Substitutions in a nanobody against a winged helix-turn-helix regulator

The target, a bacterial winged helix-turn-helix transcriptional regulator: MPDGPPTWHFLSNHAHVLISIAVDPDLTVRELAQHIGITERAVIRIIGELDEGGFLERTREGRRNHYEVHLDRPLRHPVEAHCTVGDLVQMHLKEEMAGQEG

The starting binder, a nanobody of 125 residues: QVQLVESGGGSVQAGGSLRLSCAASGNSYSRLAMGWFRQGPGKEREGVASINTAGGKTYYTDSVKGRFTISQDNAKNTIYLQMNSLKPEDTAMYFCAGASSITRRYLDPDKFDYWGRGTQVTVSS

Computed backbone of the complex, before any changes:
């Protein structure tokens, strides 16, 4: 039965949230939720889990969240732990990688 | 292991233009958050312009808005600072910097981890 909605995505919603914040650290929880297609409550939970894991730091400045995304942190799963958050963000970009390494 | 090498500095009369280049090597993520900083005689280092290349967003200190443009060349892992309508007050050592984090503090030197040696810009009246 090929006519149902997709049941899986290549990247988790944790990755979607992390990449979206790295692209634009000024995004609100509402904007993230709309962009990714999940609830605001799910976005808040995921940001908390990313913060707890050390992939980003969330602080409040006045009425706004302030995010710091740590590009140098290795990815979590052993399969991709040789890659960093920065590598994940760069994979998302439509950018030529050949000849870019030092 | 990250290395940043600036070039393009020099002397120019007020109203002139210069283009600075910064080539980055080492890890691949260092190009995601880069910026230009400057330090004039007897002054503290200050942010001039920065770029979040993941989103293409650029940030400028107020005194250079409309005159300076930061840009990147993805193929060469290089950022540029096009400096137009130069003023004597722009005279400084200009440094390229890279970060290991993306943050809203786009021009805060404390948020940048990798630094070049600098290139001198001198603007005469």
């Amino acid at each position: 039965m090929p006519d149902g909605p997709p049941t899986w995505h290549f990247l988790s919603n944790h990755a979607h949230v992390l990449i979206s914040i790295a692209v634009d650290p000024d995004l609100t929880v509402r904007e993230l939720a709309q962009h990714i297609g999940i609830t605001e409550r799910a976005v808040i939970r995921i940001i908390g889990e990313l913060d707890e894991g050390g992939f980003l730091e969330r602080t409040r400045e006045g009425r706004r969240n302030h995010y710091e995304v740590h590009l140098d942190r290795p990815l979590r799963h052993p399969v991709e732990a040789h890659c960093t958050v920065g590598d994940l963000v760069q994979m998302h970009l439509k950018e030529e990688m050949a000849g870019q390494e030092g | 292991q990250v290395q940043l090498v600036e070039s393009g500095g020099g002397s120019v009369q007020a109203g002139g233009s210069l283009r600075l280049s910064c080539a980055a090597s080492g890890n691949s993520y260092s190009r995601l958050a880069m910026g230009w900083f400057r330090q004039g005689p007897g002054k503290e280092r200050e942010g001039v312009a920065s770029i979040n290349t993941a989103g293409g967003k650029t940030y400028y200190t107020d005194s250079v808005k409309g005159r300076f443009t930061i840009s990147q060349d993805n193929a060469k892992n290089t950022i540029y600072l096009q400096m137009n309508s130069l003023k004597p007050e722009d005279t400084a050592m200009y440094f390229c910097a890279g970060a290991s984090s993306i943050t809203r503090r786009y021009l805060d030197p404390d948020k940048f981890d990798y630094w070049g040696r600098g290139t001198q810009v001198t603007v005469s009246s």

The site has three parts: a helix end and loop at target A22 to D26, strands and a loop from E61 to D72, and a largely helical stretch from T84 to M97. It mixes nonpolar side chains, such as P25, L71 and V89, with many acidic ones. The binder's CDR1 loop lies by target L71 and Q90, CDR2 by A22 to D24, and CDR3 along the strands. Numbering is sequential along each chain and follows no antibody scheme. All structures and outcomes here are computed predictions, with no laboratory measurement behind them. Each trial alters the best design so far, the incumbent, and is compared with it.

1. Where G26A is made, the binder's predicted affinity slips. Neither residue at this CDR1 position keeps contact with the target, yet binder S28 loses its hydrogen bond to target D87, and binder I102 its contact with target P25. The loop may need a backbone shape that glycine adopts more easily. The starting design remains the incumbent.

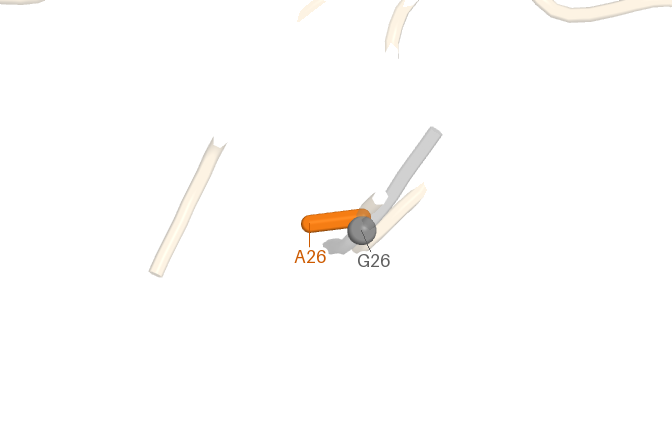
G26A, with the old residue in gray and the new in orange; target residues, blue in other close-ups, are too distant to be drawn. The close-ups each come from a single predicted structure, whose polar contacts are dashed; only those that persist from model to model count as bonds in the text.

2. The substitution is Y29A, and modelled binding worsens. In CDR1, the tyrosine rests against target L71, D72 and G86, none of which alanine reaches. Binder S28 also loses its hydrogen bonds to target D87 and Q90, suggesting that the ring helps position its neighbour. The incumbent stands.

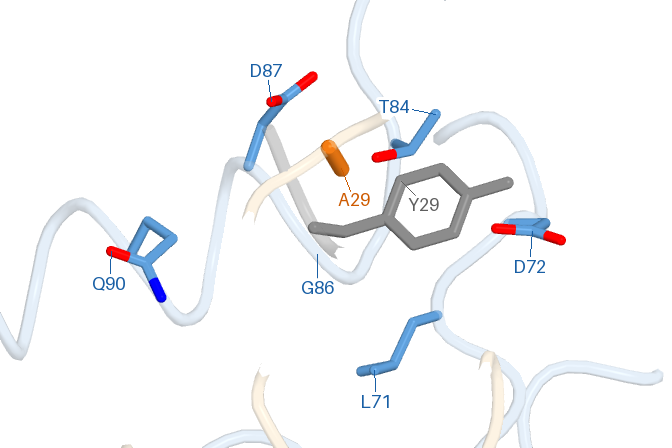
Y29A beside target L71, D72, G86, D87 and Q90.

3. For the Y29V+L32Y variant, the interface is predicted to bind far worse. Valine loses the tyrosine's contacts, and where binder L32 nestles among target L71, G86, V89 and Q90, Y32 only grazes L71. The binder shifts, gaining among other contacts a salt bridge from its R31 to target D87, but losing the S28 hydrogen bonds. The ring may be too large for the leucine's place, though the two effects cannot be separated. Neither substitution is kept.

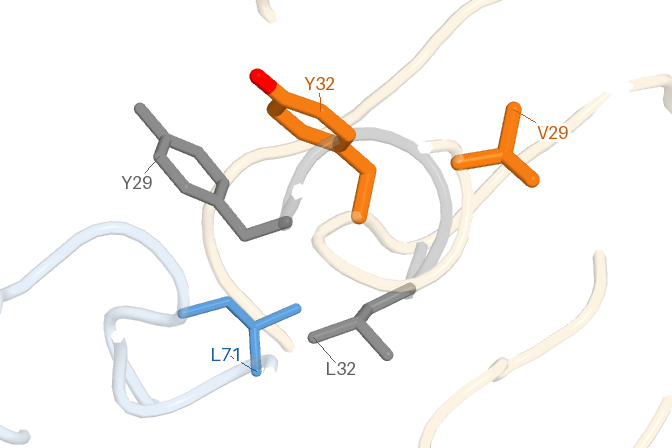
Y29V+L32Y near target L71, with the old binder laid onto the new pose.

4. If R31F is introduced, binding is expected to weaken. This CDR1 arginine only brushes target Q90, and phenylalanine finds no lasting partner, while the hydrogen bond from binder S28 to target D87 disappears. A polar side chain may suit this edge of the site better than an aromatic ring. R31 stays.

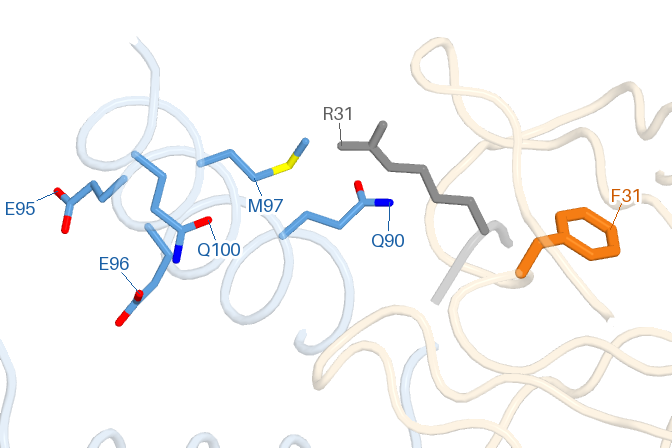
R31F with target Q90, E95, E96, M97 and Q100.

5. Where Y29I+R104V is made, predicted affinity falls steeply. The pair removes the CDR1 ring from target L71, D72 and G86, along with a CDR3 arginine that forms a salt bridge with target D26 and leans on H66. The variant cannot be placed reliably on the target, so its contacts offer no way to divide the blame. It is discarded.

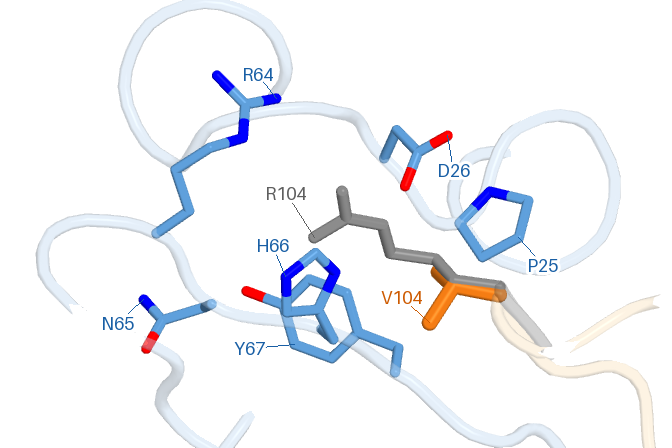
R104V with target P25, D26, R64 and H66.

6. With A33Y as the substitution, computed binding improves. Neither alanine nor tyrosine at this CDR1 position has a persistent contact with the target, so the contacts do not explain the gain. The larger residue might brace the binder's own loops. The A33Y variant becomes the incumbent.

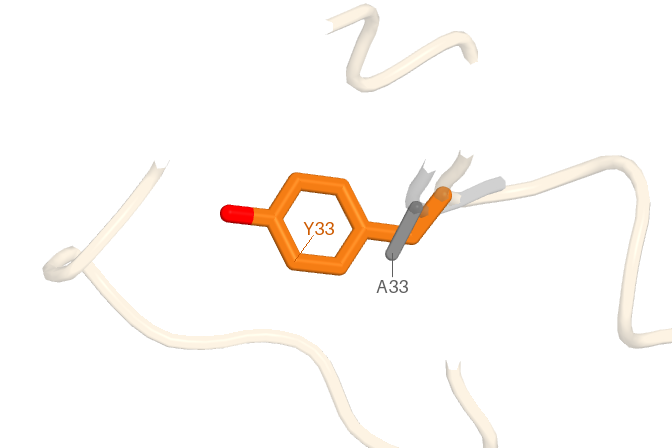
A33Y, with no target residue near enough to be drawn.

7. For the Y29N+R105V variant, the interface is predicted to bind better. Binder N29 lies against target L71 and G86 and hydrogen-bonds to the L71 backbone, D72, T84 and Q90. Binder N27 and R31 gain hydrogen bonds to target D72 and Q90 respectively, as S28 loses its own. In CDR3, valine gives up the salt bridge to target E61. The network around the amide, which both donates and accepts hydrogen bonds, is a plausible source of the gain, though this trial does not isolate it. Both substitutions are carried forward.

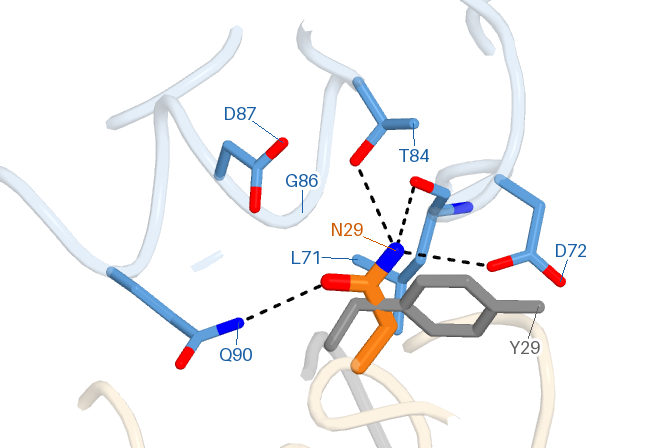
Y29N among target L71, D72, T84, G86 and Q90.

8. If S28T+R104D is introduced, modelled binding weakens. Binder position 28 skims target Q90 with either side chain. At 104, the salt bridge to target D26 gives way to a close pair of negative charges. That may cost more than is repaid by new hydrogen bonds from binder D104 to target H66 and from binder Y106 to target D26, but the threonine could also contribute. The incumbent is unchanged.

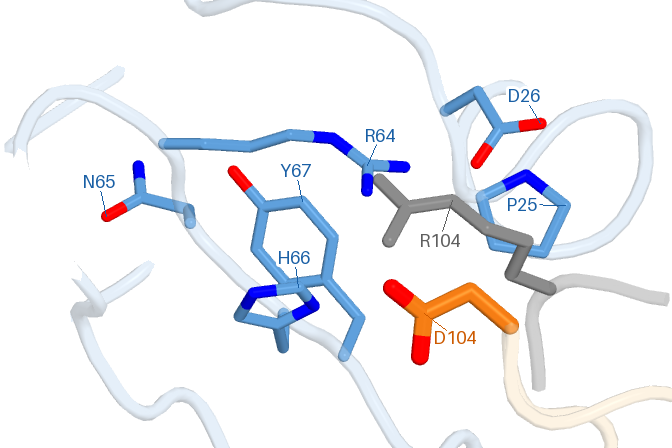
R104D beside target P25, D26, R64 and H66.

9. Where S30V+R104D+V105R is made, predicted affinity climbs. Binder position 30, in CDR1, stays clear of the target, while the restored R105 regains its salt bridge to target E61. Binder D104 again sits near the like charge of target D26, but hydrogen-bonds to H66 and fits against both H66 and P25, and binder Y106 bonds to D26. Since R104D also appears in the losing variant of trial 8, the accompanying substitutions seem to decide the balance, perhaps through the recovered salt bridge. All three enter the incumbent.

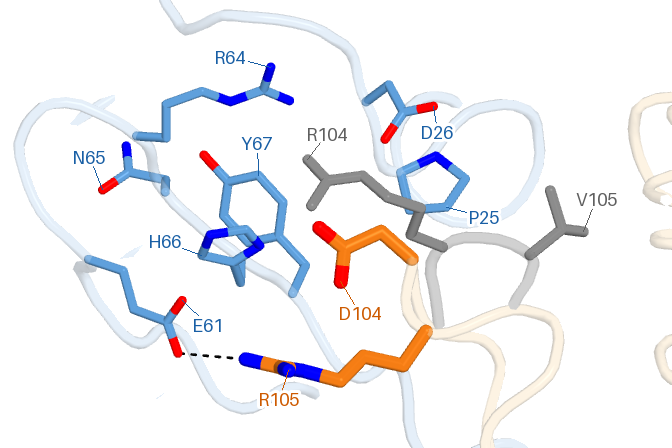
R104D+V105R with target P25, D26, E61, R64 and H66.

10. The substitution is N52K, and computed binding worsens. This CDR2 asparagine hydrogen-bonds to the backbone of target A22, whereas lysine bonds to that of V23. Although binder A54 gains contact with target L93, the long, charged side chain appears to fit this helix end less well. N52 is retained.

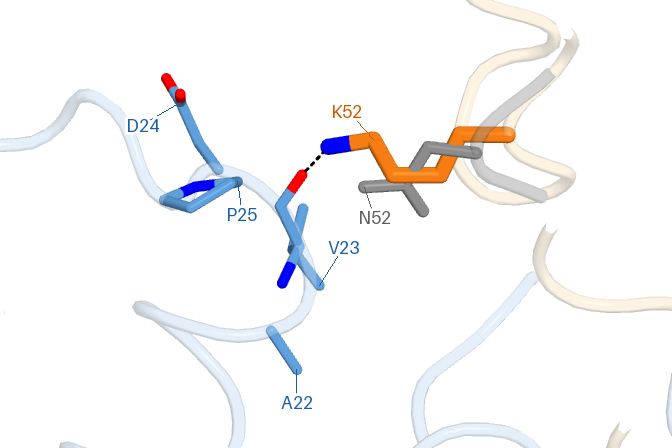
N52K beside target A22, V23, D24 and P25.

11. For the N29T variant, the modelled interface binds worse. Threonine keeps only the contact with target G86, losing the hydrogen bonds to the L71 backbone, D72, T84 and Q90, and binder R31 also lets go of Q90. Polarity alone seems insufficient here, probably because a hydroxyl on a short, branched side chain lacks the reach of the amide. N29 stays.

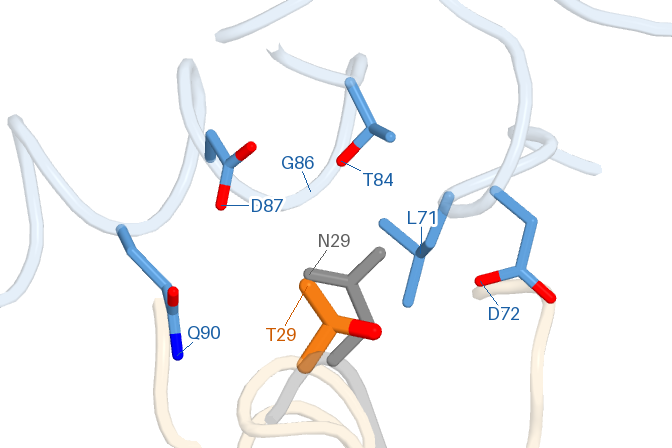
N29T among target L71, D72, T84, G86 and Q90.

12. If G56A+R105G is introduced, binding is expected to stay about the same. A56 in CDR2 makes only glancing contact with target Q100. The salt bridges from binder R105 to target E61 and from binder K111 to target E68 both vanish. Unless the alanine compensates, they contribute little, which cautions against crediting R105 alone for trial 9. The incumbent keeps its place.

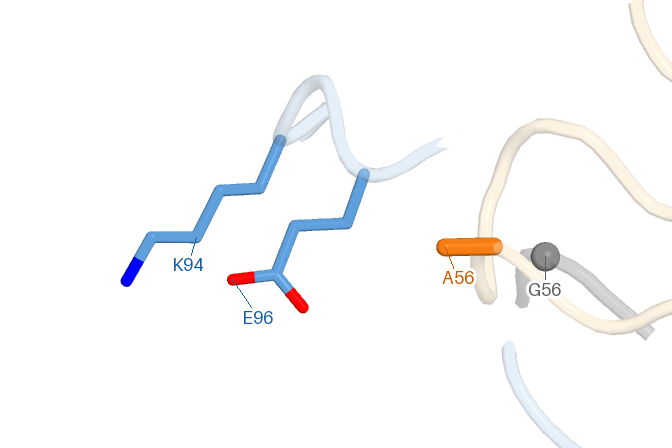
G56A with target K94 and E96.

13. Where G55L is made, predicted affinity drops sharply. The CDR2 glycine scarcely meets target V23, while leucine presses against V23 and D24, so no lost contact accounts for the result. The loop may require glycine's backbone freedom, or have too little room for a bulky side chain. G55 is kept.

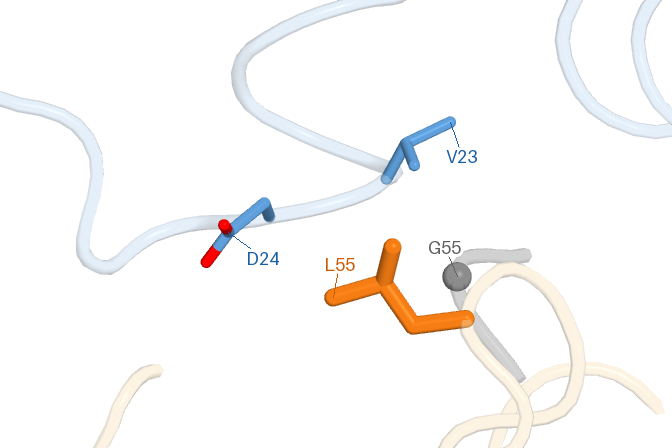
G55L beside target V23 and D24.

14. The pair under trial is S101F+T103Q, and modelled binding worsens greatly. In CDR3, S101 hydrogen-bonds to target E68 and H70, whereas phenylalanine lies against both without bonding. Binder position 103 touches target E68 before and after. Covering polar groups while removing their partner is a likely penalty, although a share for the glutamine cannot be excluded. Neither is adopted.

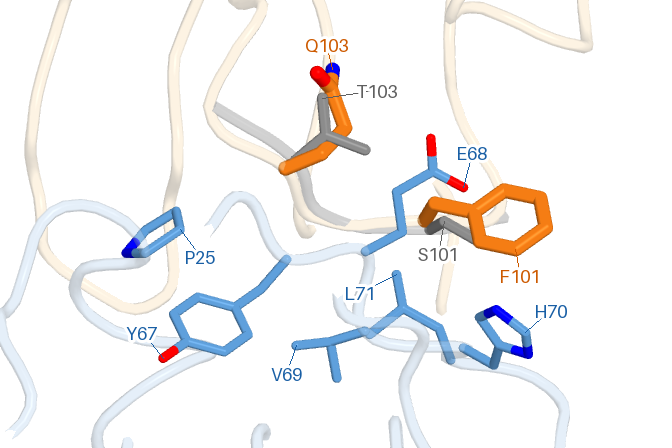
S101F+T103Q with target E68, V69, H70 and their neighbours.

15. For the L32N variant, the interface is predicted to bind worse. Asparagine still touches target L71 and Q90 and adds a hydrogen bond to Q90, but leaves G86 and V89. Binder N29 and R31 lose their own bonds to Q90. This partly nonpolar patch appears to prefer leucine, and the new amide may compete with its neighbours. L32 remains.

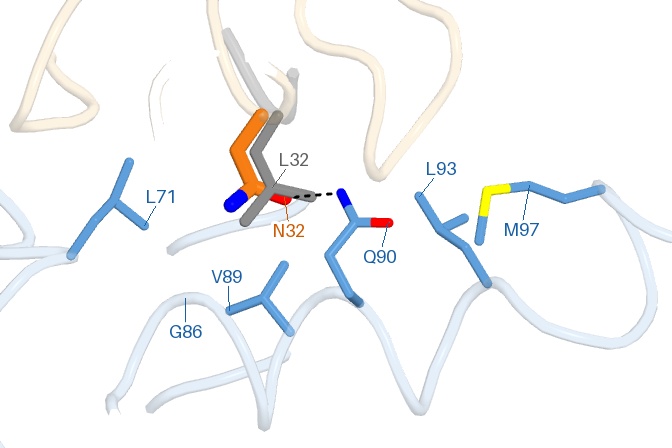
L32N among target L71, G86, V89 and Q90.

16. If N52L+S101N is introduced, computed binding holds about level. Leucine trades the hydrogen bond to the backbone of target A22 for nonpolar contact with P25. N101 preserves the hydrogen bonds to target E68 and H70 and rests against both. Each substitution may be tolerated, or one may offset the other. The incumbent stands.

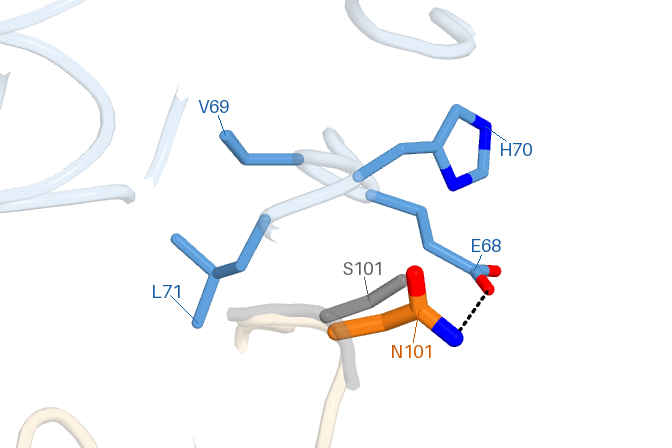
S101N beside target E68, V69, H70 and L71.

17. Where N29D+I102R+Y114L is made, predicted affinity plunges. No dependable arrangement of the complex emerges, so only the old contacts guide interpretation. Binder I102 sits among target A22, P25 and L71, an awkward place for a long, charged arginine, and its backbone pairs with target V69. Binder D29 would bring a negative charge beside target D72, which binder Y114 in CDR3 only grazes. The individual effects are unknown, and all three are rejected.

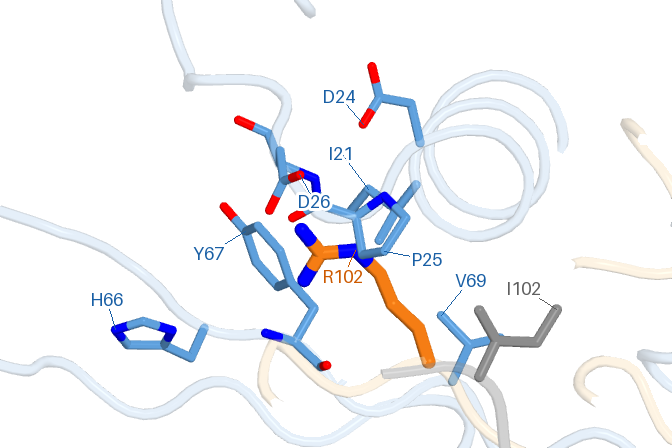
I102R near target I21, P25, Y67 and V69, with the variant laid onto the earlier design's pose.

18. The combination is N27S+L32T+N52F, and modelled binding becomes far worse. S27 loses the hydrogen bond to target D72. T32, like asparagine before it, bonds to target Q90 but leaves G86 and V89, while binder N29 loses its bond to Q90. F52 exchanges the hydrogen bond to target A22 for contact with V23 and L93. Several losses may add up, with none isolated. The incumbent is retained.

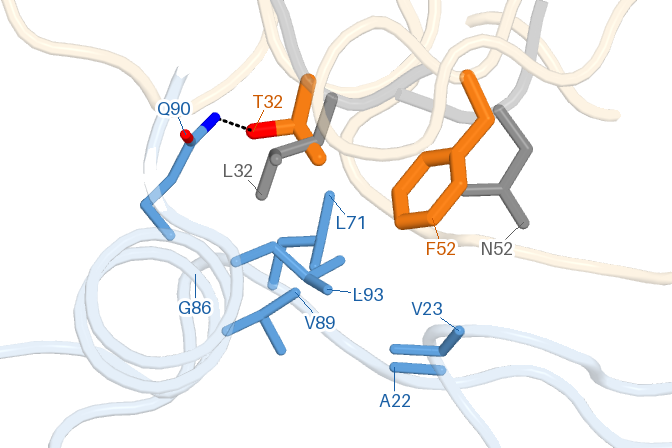
L32T+N52F with target A22, V23, L71, V89, Q90 and L93.

The best design is the variant from trial 9, which differs from the start by Y29N+S30V+A33Y+R104D. It is predicted to bind far better than the starting nanobody, and its interface is modelled with confidence.

Its sequence: QVQLVESGGGSVQAGGSLRLSCAASGNSNVRLYMGWFRQGPGKEREGVASINTAGGKTYYTDSVKGRFTISQDNAKNTIYLQMNSLKPEDTAMYFCAGASSITDRYLDPDKFDYWGRGTQVTVSS

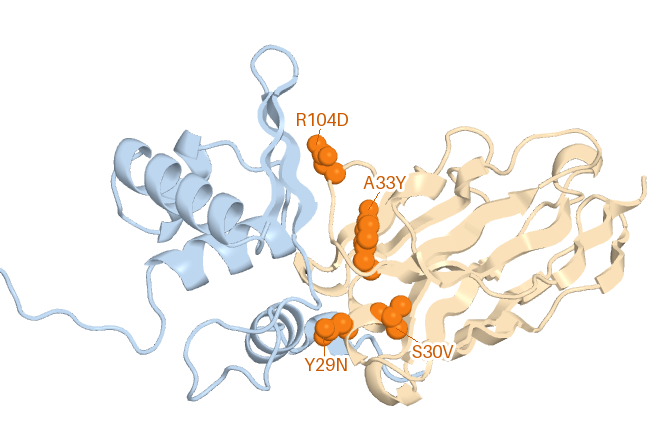
The whole final complex, with the target in pale blue, the binder in pale orange and the side chains that differ from the start as orange spheres.

In CDR1, the predictions favor an amide at binder position 29, hydrogen-bonded to target D72, T84, Q90 and the L71 backbone, with polar support from binder N27 and R31. Beside it they favor leucine at 32, covering target L71, G86 and V89. Tyrosine at binder 33 and glycines at 26 and 55 are also preferred, despite little or no contact with the target.

In CDR3, the favored design pairs the backbones of binder S100 and I102 with target L71 and V69, places a nonpolar side chain at 102, and offers target E68 and H70 a small hydrogen-bonding residue at 101. The evidence for these side chains comes from combined substitutions. Aspartate at binder 104 is acceptable in some company, and the salt bridge from 105 appears dispensable. In CDR2, asparagine serves at 52, with leucine a possible alternative.

The predictions disfavor alanine or threonine at binder 29, phenylalanine at 31, small polar residues at 32, lysine at 52 and bulk at 55, and less certainly an aromatic ring at 101 or a charge at 102. Overall, they favor compact hydrogen-bonding side chains around a few well-fitted nonpolar ones.